# Nanobody variants against an archaeal copper-exporting ATPase

The target was putative copper-exporting P-type ATPase A from Archaea, in a sequence that may represent a single domain. The site spanned helical, strand and loop residues and combined nonpolar and charged side chains with exposed backbone.

Target sequence: MEKVILDIAGMRCGSCSAGIELALGKKKGVRSAKVSLNERMAVVEYDPAIVTPSEIAKAVNDLGYMATARS

Starting nanobody (VHH, 124 residues): QVQLVESGGGLVQAGGSLRLSCAASGRGLNIYMAGWFRRAPGKEREFVATIRWSGGRTFYTDSVKGRFTISRDHAKNTVSLQMNSLRPEDTAVYYCAALVVPEVGGREVLRLYWGQGTRVTVSA

Here is the predicted structure of the unmutated complex.
């Protein structure tokens, strides 16, 4: 189990954070996602054998946001 | 290095229209998504519209739906925002943003680039 931080441009509302958390919670290999609206980031716990940070960021971007994984 | 240069901002009366353009340049440029964000005086930067480079799927913040149209031009590596029925609350500095895939393969680590901004003022 590993953690990755996503920087998420343009996030300004509580419903945005709940939607992102819901979408990431459905992603195979993601065990938890905590979105911080004030910090404009998400902390995601994931199984590196199943999913990559790039795939996690792309799941957020499929909602229309511009997310990047911190290295 | 990727550079984004916005143009098309200016002063317009409420009900009017403006078209913003953003030219992306750089070696091995491979755009994944592009979009527009805005910062109104005293507020934080907010999402306005984004477009997937492949397939052209668009996303809009609720307050601009039906009034703004985002588009892209693959040949020119440009993203545009047609802004119609402008309101005073649309007054902001508008920033172009692009998520770019690195030139060298292997790992798909997207990088986010920003333009310097173009000012849009909508007078009552």
């Amino acid at each position: 189990m590993e953690k990755v931080i996503l920087d998420i441009a343009g996030m300004r509302c509580g419903s945005c954070s709940a939607g992102i958390e819901l979408a990431l919670g459905k992603k195979k290999g993601v065990r938890s996602a905590k979105v911080s609206l004030n910090e404009r980031m998400a902390v995601v716990e994931y199984d590196p054998a199943i999913v990559t940070p790039s795939e996690i960021a792309k799941a957020v971007n499929d909602l229309g946001y511009m997310a990047t994984a911190r290295s | 290095q990727v550079q984004l240069v916005e143009s098309g901002g200016g002063l317009v009366q409420a009900g009017g229209s403006l078209r913003l353009s953003c030219a992306a340049s750089g070696r091995g440029l491979n755009i994944y998504m592009a979009g527009w964000f805005r910062r109104a005086p005293g507020k934080e930067r907010e999402f306005v519209a984004t477009i997937r480079w492949s397939g052209g799927r668009t996303f809009y913040t609720d307050s601009v739906k039906g009034r703004f149209t985002i588009s892209r031009d693959h040949a020119k590596n440009t993203v545009s925002l047609q802004m119609n029925s402008l309101r005073p609350e649309d007054t902001a500095v508008y920033y172009c943003a692009a998520l770019v895939v690195p030139e060298v393969g292997g790992r798909e680590v997207l990088r986010l680039y920003w333009g310097q901004g173009t000012r849009v003022t909508v007078s009552a």

All structures here were predicted, and every binding outcome was computed from them rather than measured. Each design introduced one mutation into the parent, meaning the best nanobody up to that point. Residues are numbered sequentially along each chain, without an antibody numbering scheme.

## 1. p.Tyr32Asp

Here p.Tyr32Asp kept predicted binding about steady. In the parent, Tyr32 of CDR1 rested against target Lys58, whereas aspartate made no lasting contact with the target despite its complementary charge. The ring's packing therefore seemed to contribute little in this background. The mutation was not carried forward.

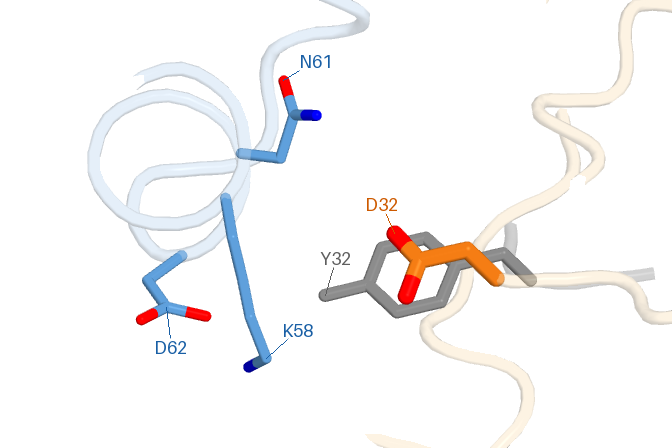
Close-up of p.Tyr32Asp, with the old side chain in gray, the new one in orange, and target Lys58, Asn61 and Asp62 in blue. Throughout, dashed lines are the polar contacts of just the one model drawn; the text counts only contacts that most of the models share.

## 2. p.Phe59Leu

In our computational screen, p.Phe59Leu was predicted to weaken binding. Phe59 of CDR2 had covered target Leu63 and Gly64, and the leucine variant could not be placed reliably on the target. Glycine leaves the backbone exposed, and a flat ring probably lay across it better than a branched side chain could. Phe59 stayed.

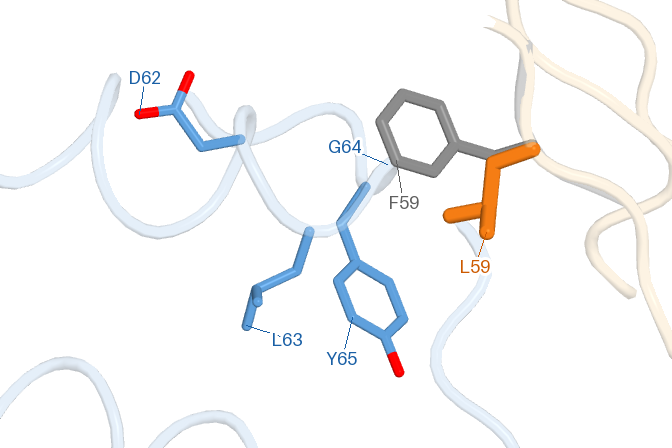
The p.Phe59Leu variant overlaid on the parent's pose, with target Asp62, Leu63, Gly64 and Tyr65.

## 3. p.Gly35Asp

As a result of p.Gly35Asp, much of the predicted affinity was lost. Gly35 of CDR1 had only grazed target Met66, and the variant gave no dependable model of the complex. Aspartate likely forced both bulk and an unpaired charge into a tight space beside the methionine. The parent was kept.

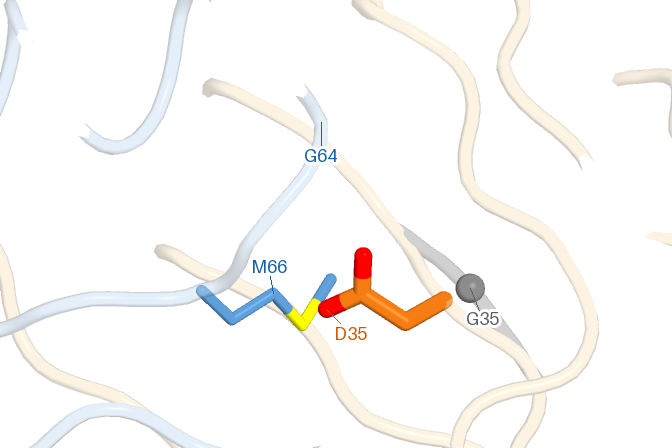
The p.Gly35Asp variant overlaid on the parent's pose, with target Gly64 and Met66.

## 4. p.Leu99Val

Here p.Leu99Val raised predicted binding. Both side chains at this CDR3 position packed against target Met66, and elsewhere binder Tyr32 gained a contact with target Asn61. The shorter, beta-branched valine may have let the surfaces settle together while preserving the nonpolar contact. This design became the parent.

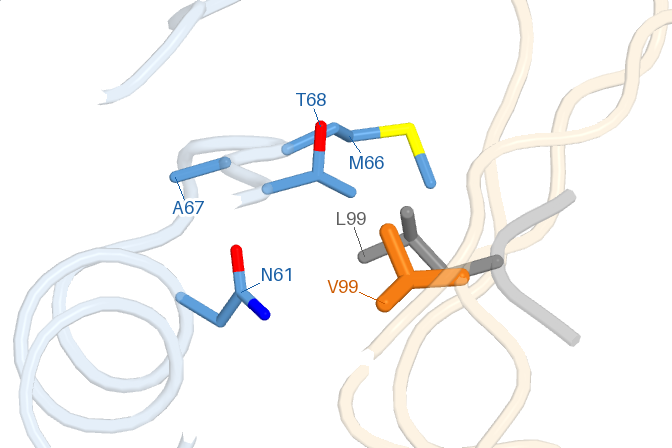
Close-up of p.Leu99Val with target Asn61, Met66, Ala67 and Thr68.

## 5. p.Pro102Leu

In our computational screen, p.Pro102Leu was predicted to strengthen binding greatly. Neither residue at this CDR3 position touched the target consistently, so direct contacts did not explain the gain. Proline restricts the backbone, and removing it may have allowed the loop a more suitable shape. Leu102 joined Val99 in the new parent.

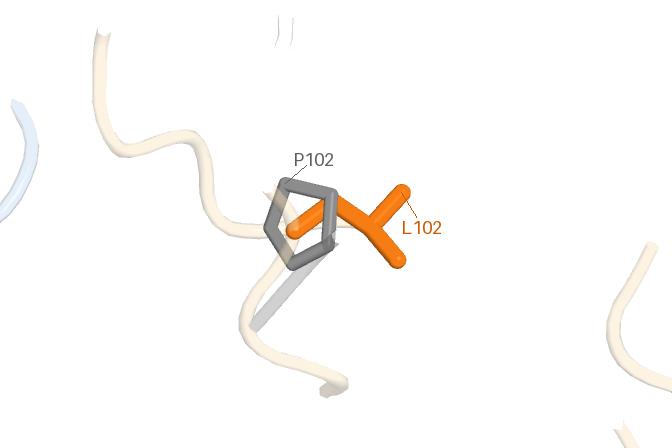
Close-up of p.Pro102Leu, with no target residue near enough to be drawn.

## 6. p.Leu110Tyr

As a result of p.Leu110Tyr, modelled affinity fell sharply. In the current parent, Leu110 of CDR3 lay against Ala57 and Lys58 on a target helix. The tyrosine variant had no convincing bound arrangement, possibly because its long, rigid ring did not fit where leucine had. Leu110 was retained.

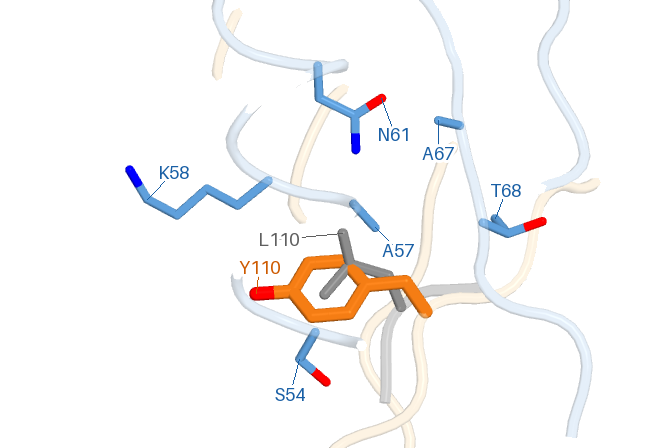
Close-up of p.Leu110Tyr with target Ser54, Ala57, Lys58, Asn61, Ala67 and Thr68.

## 7. p.Leu110Asn

Here p.Leu110Asn lowered predicted binding by a wide margin. Asparagine formed a hydrogen bond with target Asn61 but gave up the packing against target Ala57 and Lys58. Together with the tyrosine result, this suggested that the helix surface needed a medium-sized nonpolar partner, for which a hydrogen bond was a poor substitute. The parent was unchanged.

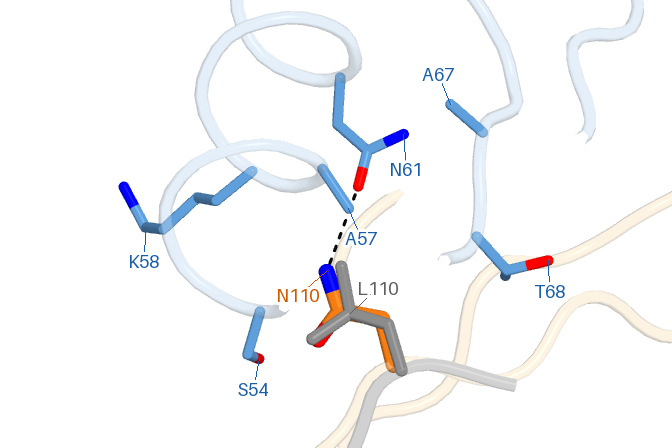
Close-up of p.Leu110Asn with target Ser54, Ala57, Lys58, Asn61, Ala67 and Thr68.

## 8. p.Val99Ala

In our computational screen, p.Val99Ala was predicted to weaken binding severely. Valine had packed against target Met66, and with alanine the nanobody's placement became uncertain. Although shortening leucine to valine had helped, a lone methyl group probably left a gap beside the methionine or gave CDR3 too little support. Val99 stayed.

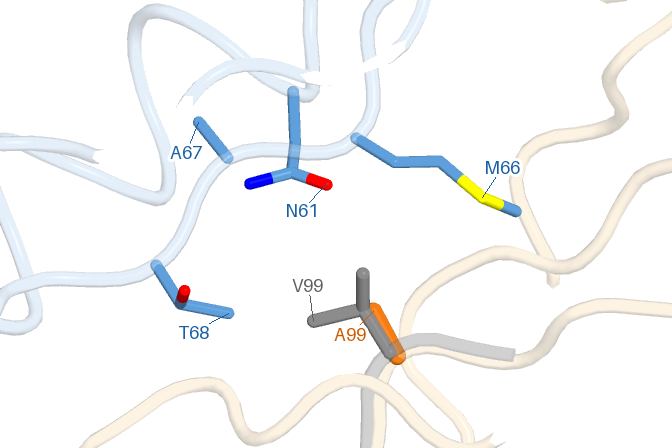
The p.Val99Ala variant overlaid on the parent's pose, with target Asn61, Met66, Ala67 and Thr68.

## 9. p.Val99Lys

As a result of p.Val99Lys, predicted affinity dropped steeply. No trustworthy complex emerged to show what replaced the valine contact with target Met66. Lysine would presumably have been too long for this space, and its charge costly to bury there. The mutation was set aside.

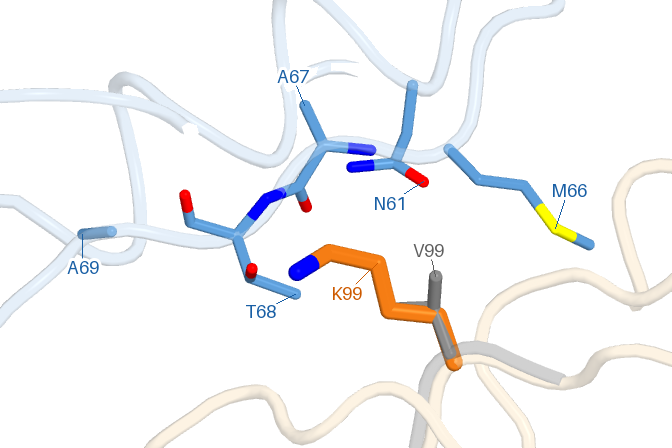
The p.Val99Lys variant overlaid on the parent's pose, with target Asn61, Met66, Ala67, Thr68 and Ala69.

## 10. p.Glu108Gln

Here p.Glu108Gln lowered computed binding. Glu108 of CDR3 had packed against and hydrogen-bonded to target Ser54 while forming a salt bridge with target Lys58. Glutamine made only a hydrogen bond to that lysine. Because the two side chains are nearly the same size, the loss pointed to the value of the negative charge and the serine contacts. Glu108 was kept.

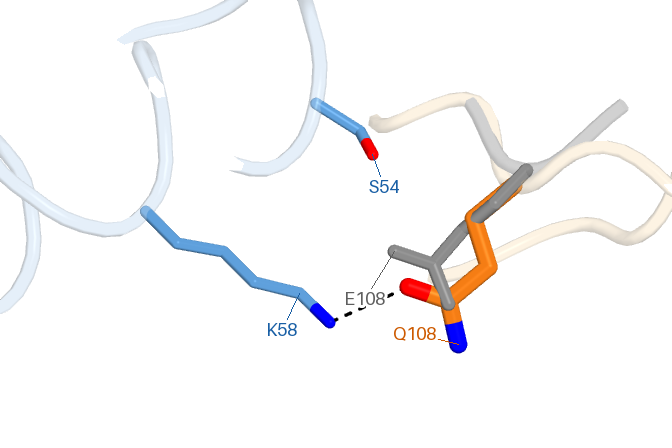
Close-up of p.Glu108Gln with target Ser54 and Lys58.

## 11. p.Glu108Arg

In our computational screen, p.Glu108Arg was predicted to weaken binding drastically. The mutation removed the acid that had engaged target Ser54 and Lys58, and the variant could not be positioned with confidence. A bulky positive group facing the lysine likely turned attraction into repulsion, consistent with a heavier penalty than glutamine's. The parent stood.

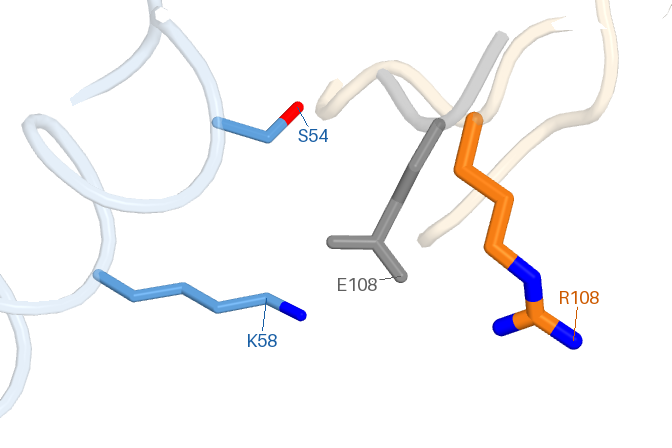
Close-up of p.Glu108Arg with target Ser54 and Lys58.

## 12. p.Met33Phe

As a result of p.Met33Phe, a great deal of modelled affinity was lost. In the parent, Met33 of CDR1 lay across target Asn61, Gly64 and Met66. Phenylalanine still touched Asn61 and Gly64 but no longer reached Met66. Its broad, rigid ring may have been unable to follow a surface that the flexible methionine could. The mutation was dropped.

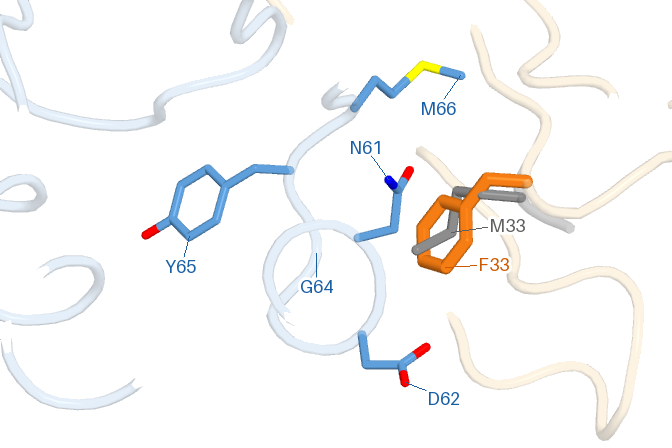
Close-up of p.Met33Phe with target Asn61, Asp62, Gly64, Tyr65 and Met66.

## 13. p.Val99Asn

Here p.Val99Asn left predicted binding roughly level. Asparagine preserved the packing against target Met66 and added hydrogen bonds to target Asn61 and the backbone of target Ala67, while binder Ala97 lost its contact with Met66. The new bonds may have just offset that loss and the cost of stripping water from an amide. Size thus seemed to matter more here than strict hydrophobicity. Val99 remained in the parent.

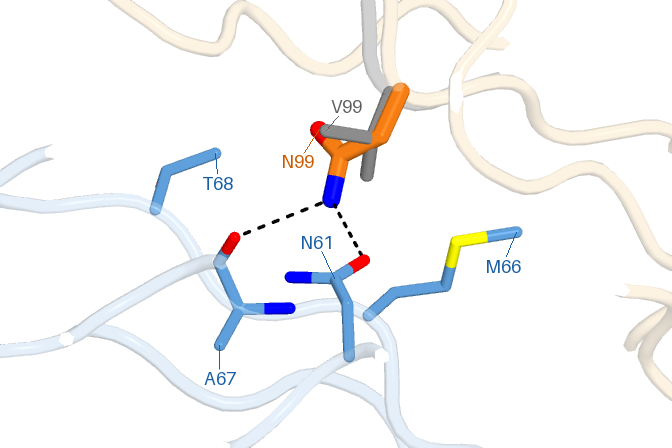
Close-up of p.Val99Asn with target Asn61, Met66, Ala67 and Thr68.

## 14. p.Glu108His

In our computational screen, p.Glu108His was predicted to weaken binding greatly. Histidine merely brushed target Ser54, losing both the hydrogen bond to it and the salt bridge with target Lys58. A mostly neutral ring apparently supplied neither the charge of glutamate nor the flexible reach of glutamine. Glu108 was retained.

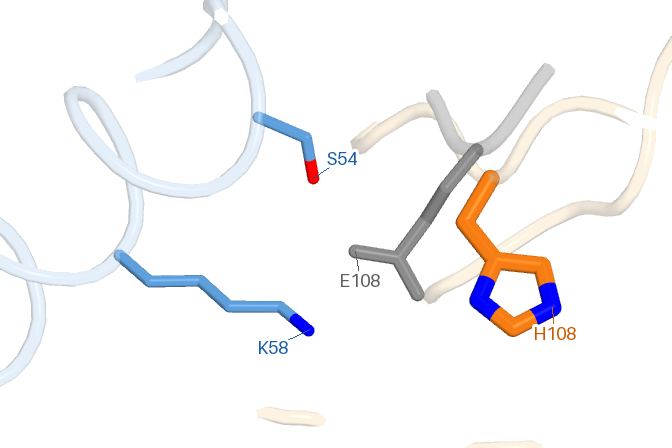
Close-up of p.Glu108His with target Ser54 and Lys58.

## 15. p.Met33Asn

As a result of p.Met33Asn, predicted affinity was gained. Methionine's packing against target Asn61, Gly64 and Met66 gave way to a hydrogen bond with the backbone of target Tyr65. A compact amide seemed to suit this exposed loop backbone. Since asparagine also gave up Met66, the earlier phenylalanine penalty more likely reflected bulk or shape than that lost contact alone. This design became the parent.

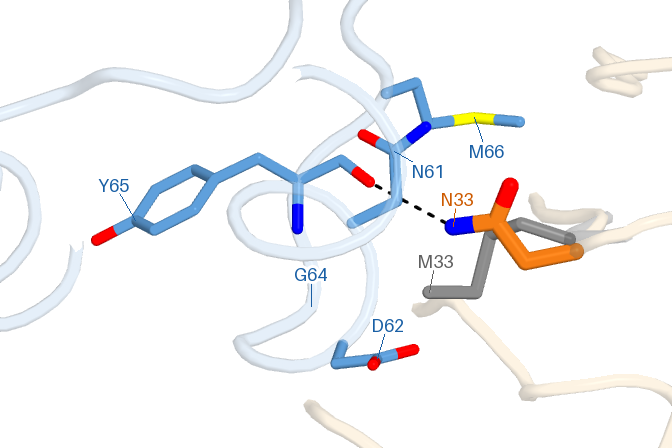
Close-up of p.Met33Asn with target Asn61, Asp62, Gly64, Tyr65 and Met66.

## 16. p.Ala97Pro

Here p.Ala97Pro held computed binding about steady. At the base of CDR3, alanine and proline each packed against target Met66. The position appeared to accept either small nonpolar residue, with no evident benefit from proline's extra carbons or rigidity. Ala97 stayed.

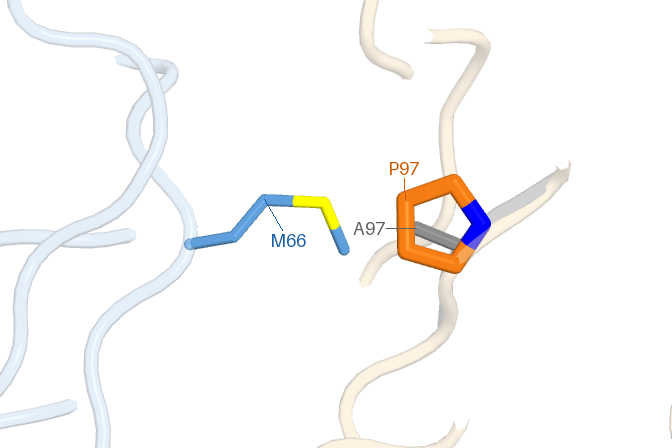
Close-up of p.Ala97Pro with target Met66.

## 17. p.Glu103Leu

In our computational screen, p.Glu103Leu was predicted to leave binding essentially unchanged. Neither side chain at this CDR3 position had a persistent target contact, which probably explained why exchanging a charge for a nonpolar group mattered so little. Binder Glu108 stopped packing against target Ser54, at no clear cost. The mutation was not carried forward.

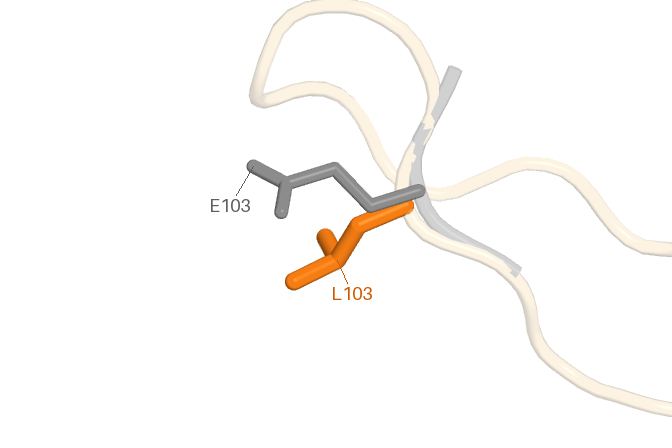
Close-up of p.Glu103Leu, with no target residue near enough to be drawn.

## The best design

The best design overall was p.Met33Asn/p.Leu99Val/p.Pro102Leu. It was predicted to bind far better than the starting nanobody, and its interface was modelled with confidence.

Final sequence: QVQLVESGGGLVQAGGSLRLSCAASGRGLNIYNAGWFRRAPGKEREFVATIRWSGGRTFYTDSVKGRFTISRDHAKNTVSLQMNSLRPEDTAVYYCAAVVVLEVGGREVLRLYWGQGTRVTVSA

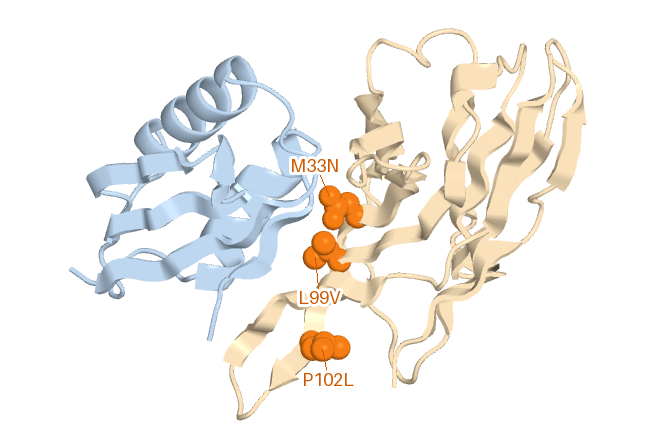
The whole final complex, with the target in pale blue, the binder in pale orange and the side chains that differ from the start as orange spheres.

## What this target wants from a binder

The predictions favored a close-fitting, largely nonpolar surround for target Met66, formed by binder Phe37, Thr50, Ala97, Val99 and Leu112. Position 99 did best with valine and accepted asparagine, while leucine was less suitable and alanine and lysine were very costly. Position 97 took alanine or proline, and nearby position 35 strongly preferred glycine to aspartate.

Along the target helix, they favored glutamate at binder position 108, facing target Ser54 and Lys58, and leucine at 110. Neutralizing or reversing that charge was penalized, as was making the leucine polar or aromatic. Around target Gly64 and Tyr65, the preferred binder residues were an aromatic at 59 and a small hydrogen-bonding side chain at 33, where phenylalanine fared badly. Away from direct contact, leucine was much preferred to proline at binder position 102.

Other modelled contacts went untested: the salt bridges from binder Glu44 and Arg52 to target Arg40 and Asp62, respectively, and the packing of binder Phe47 against target Gly10 and Arg12. Binder Phe37, Thr50 and Leu112 were likewise never varied. Binder Tyr32 seemed dispensable at first but touched target Lys58, Asn61 and Asp62 in the final model, so that early tolerance may no longer apply.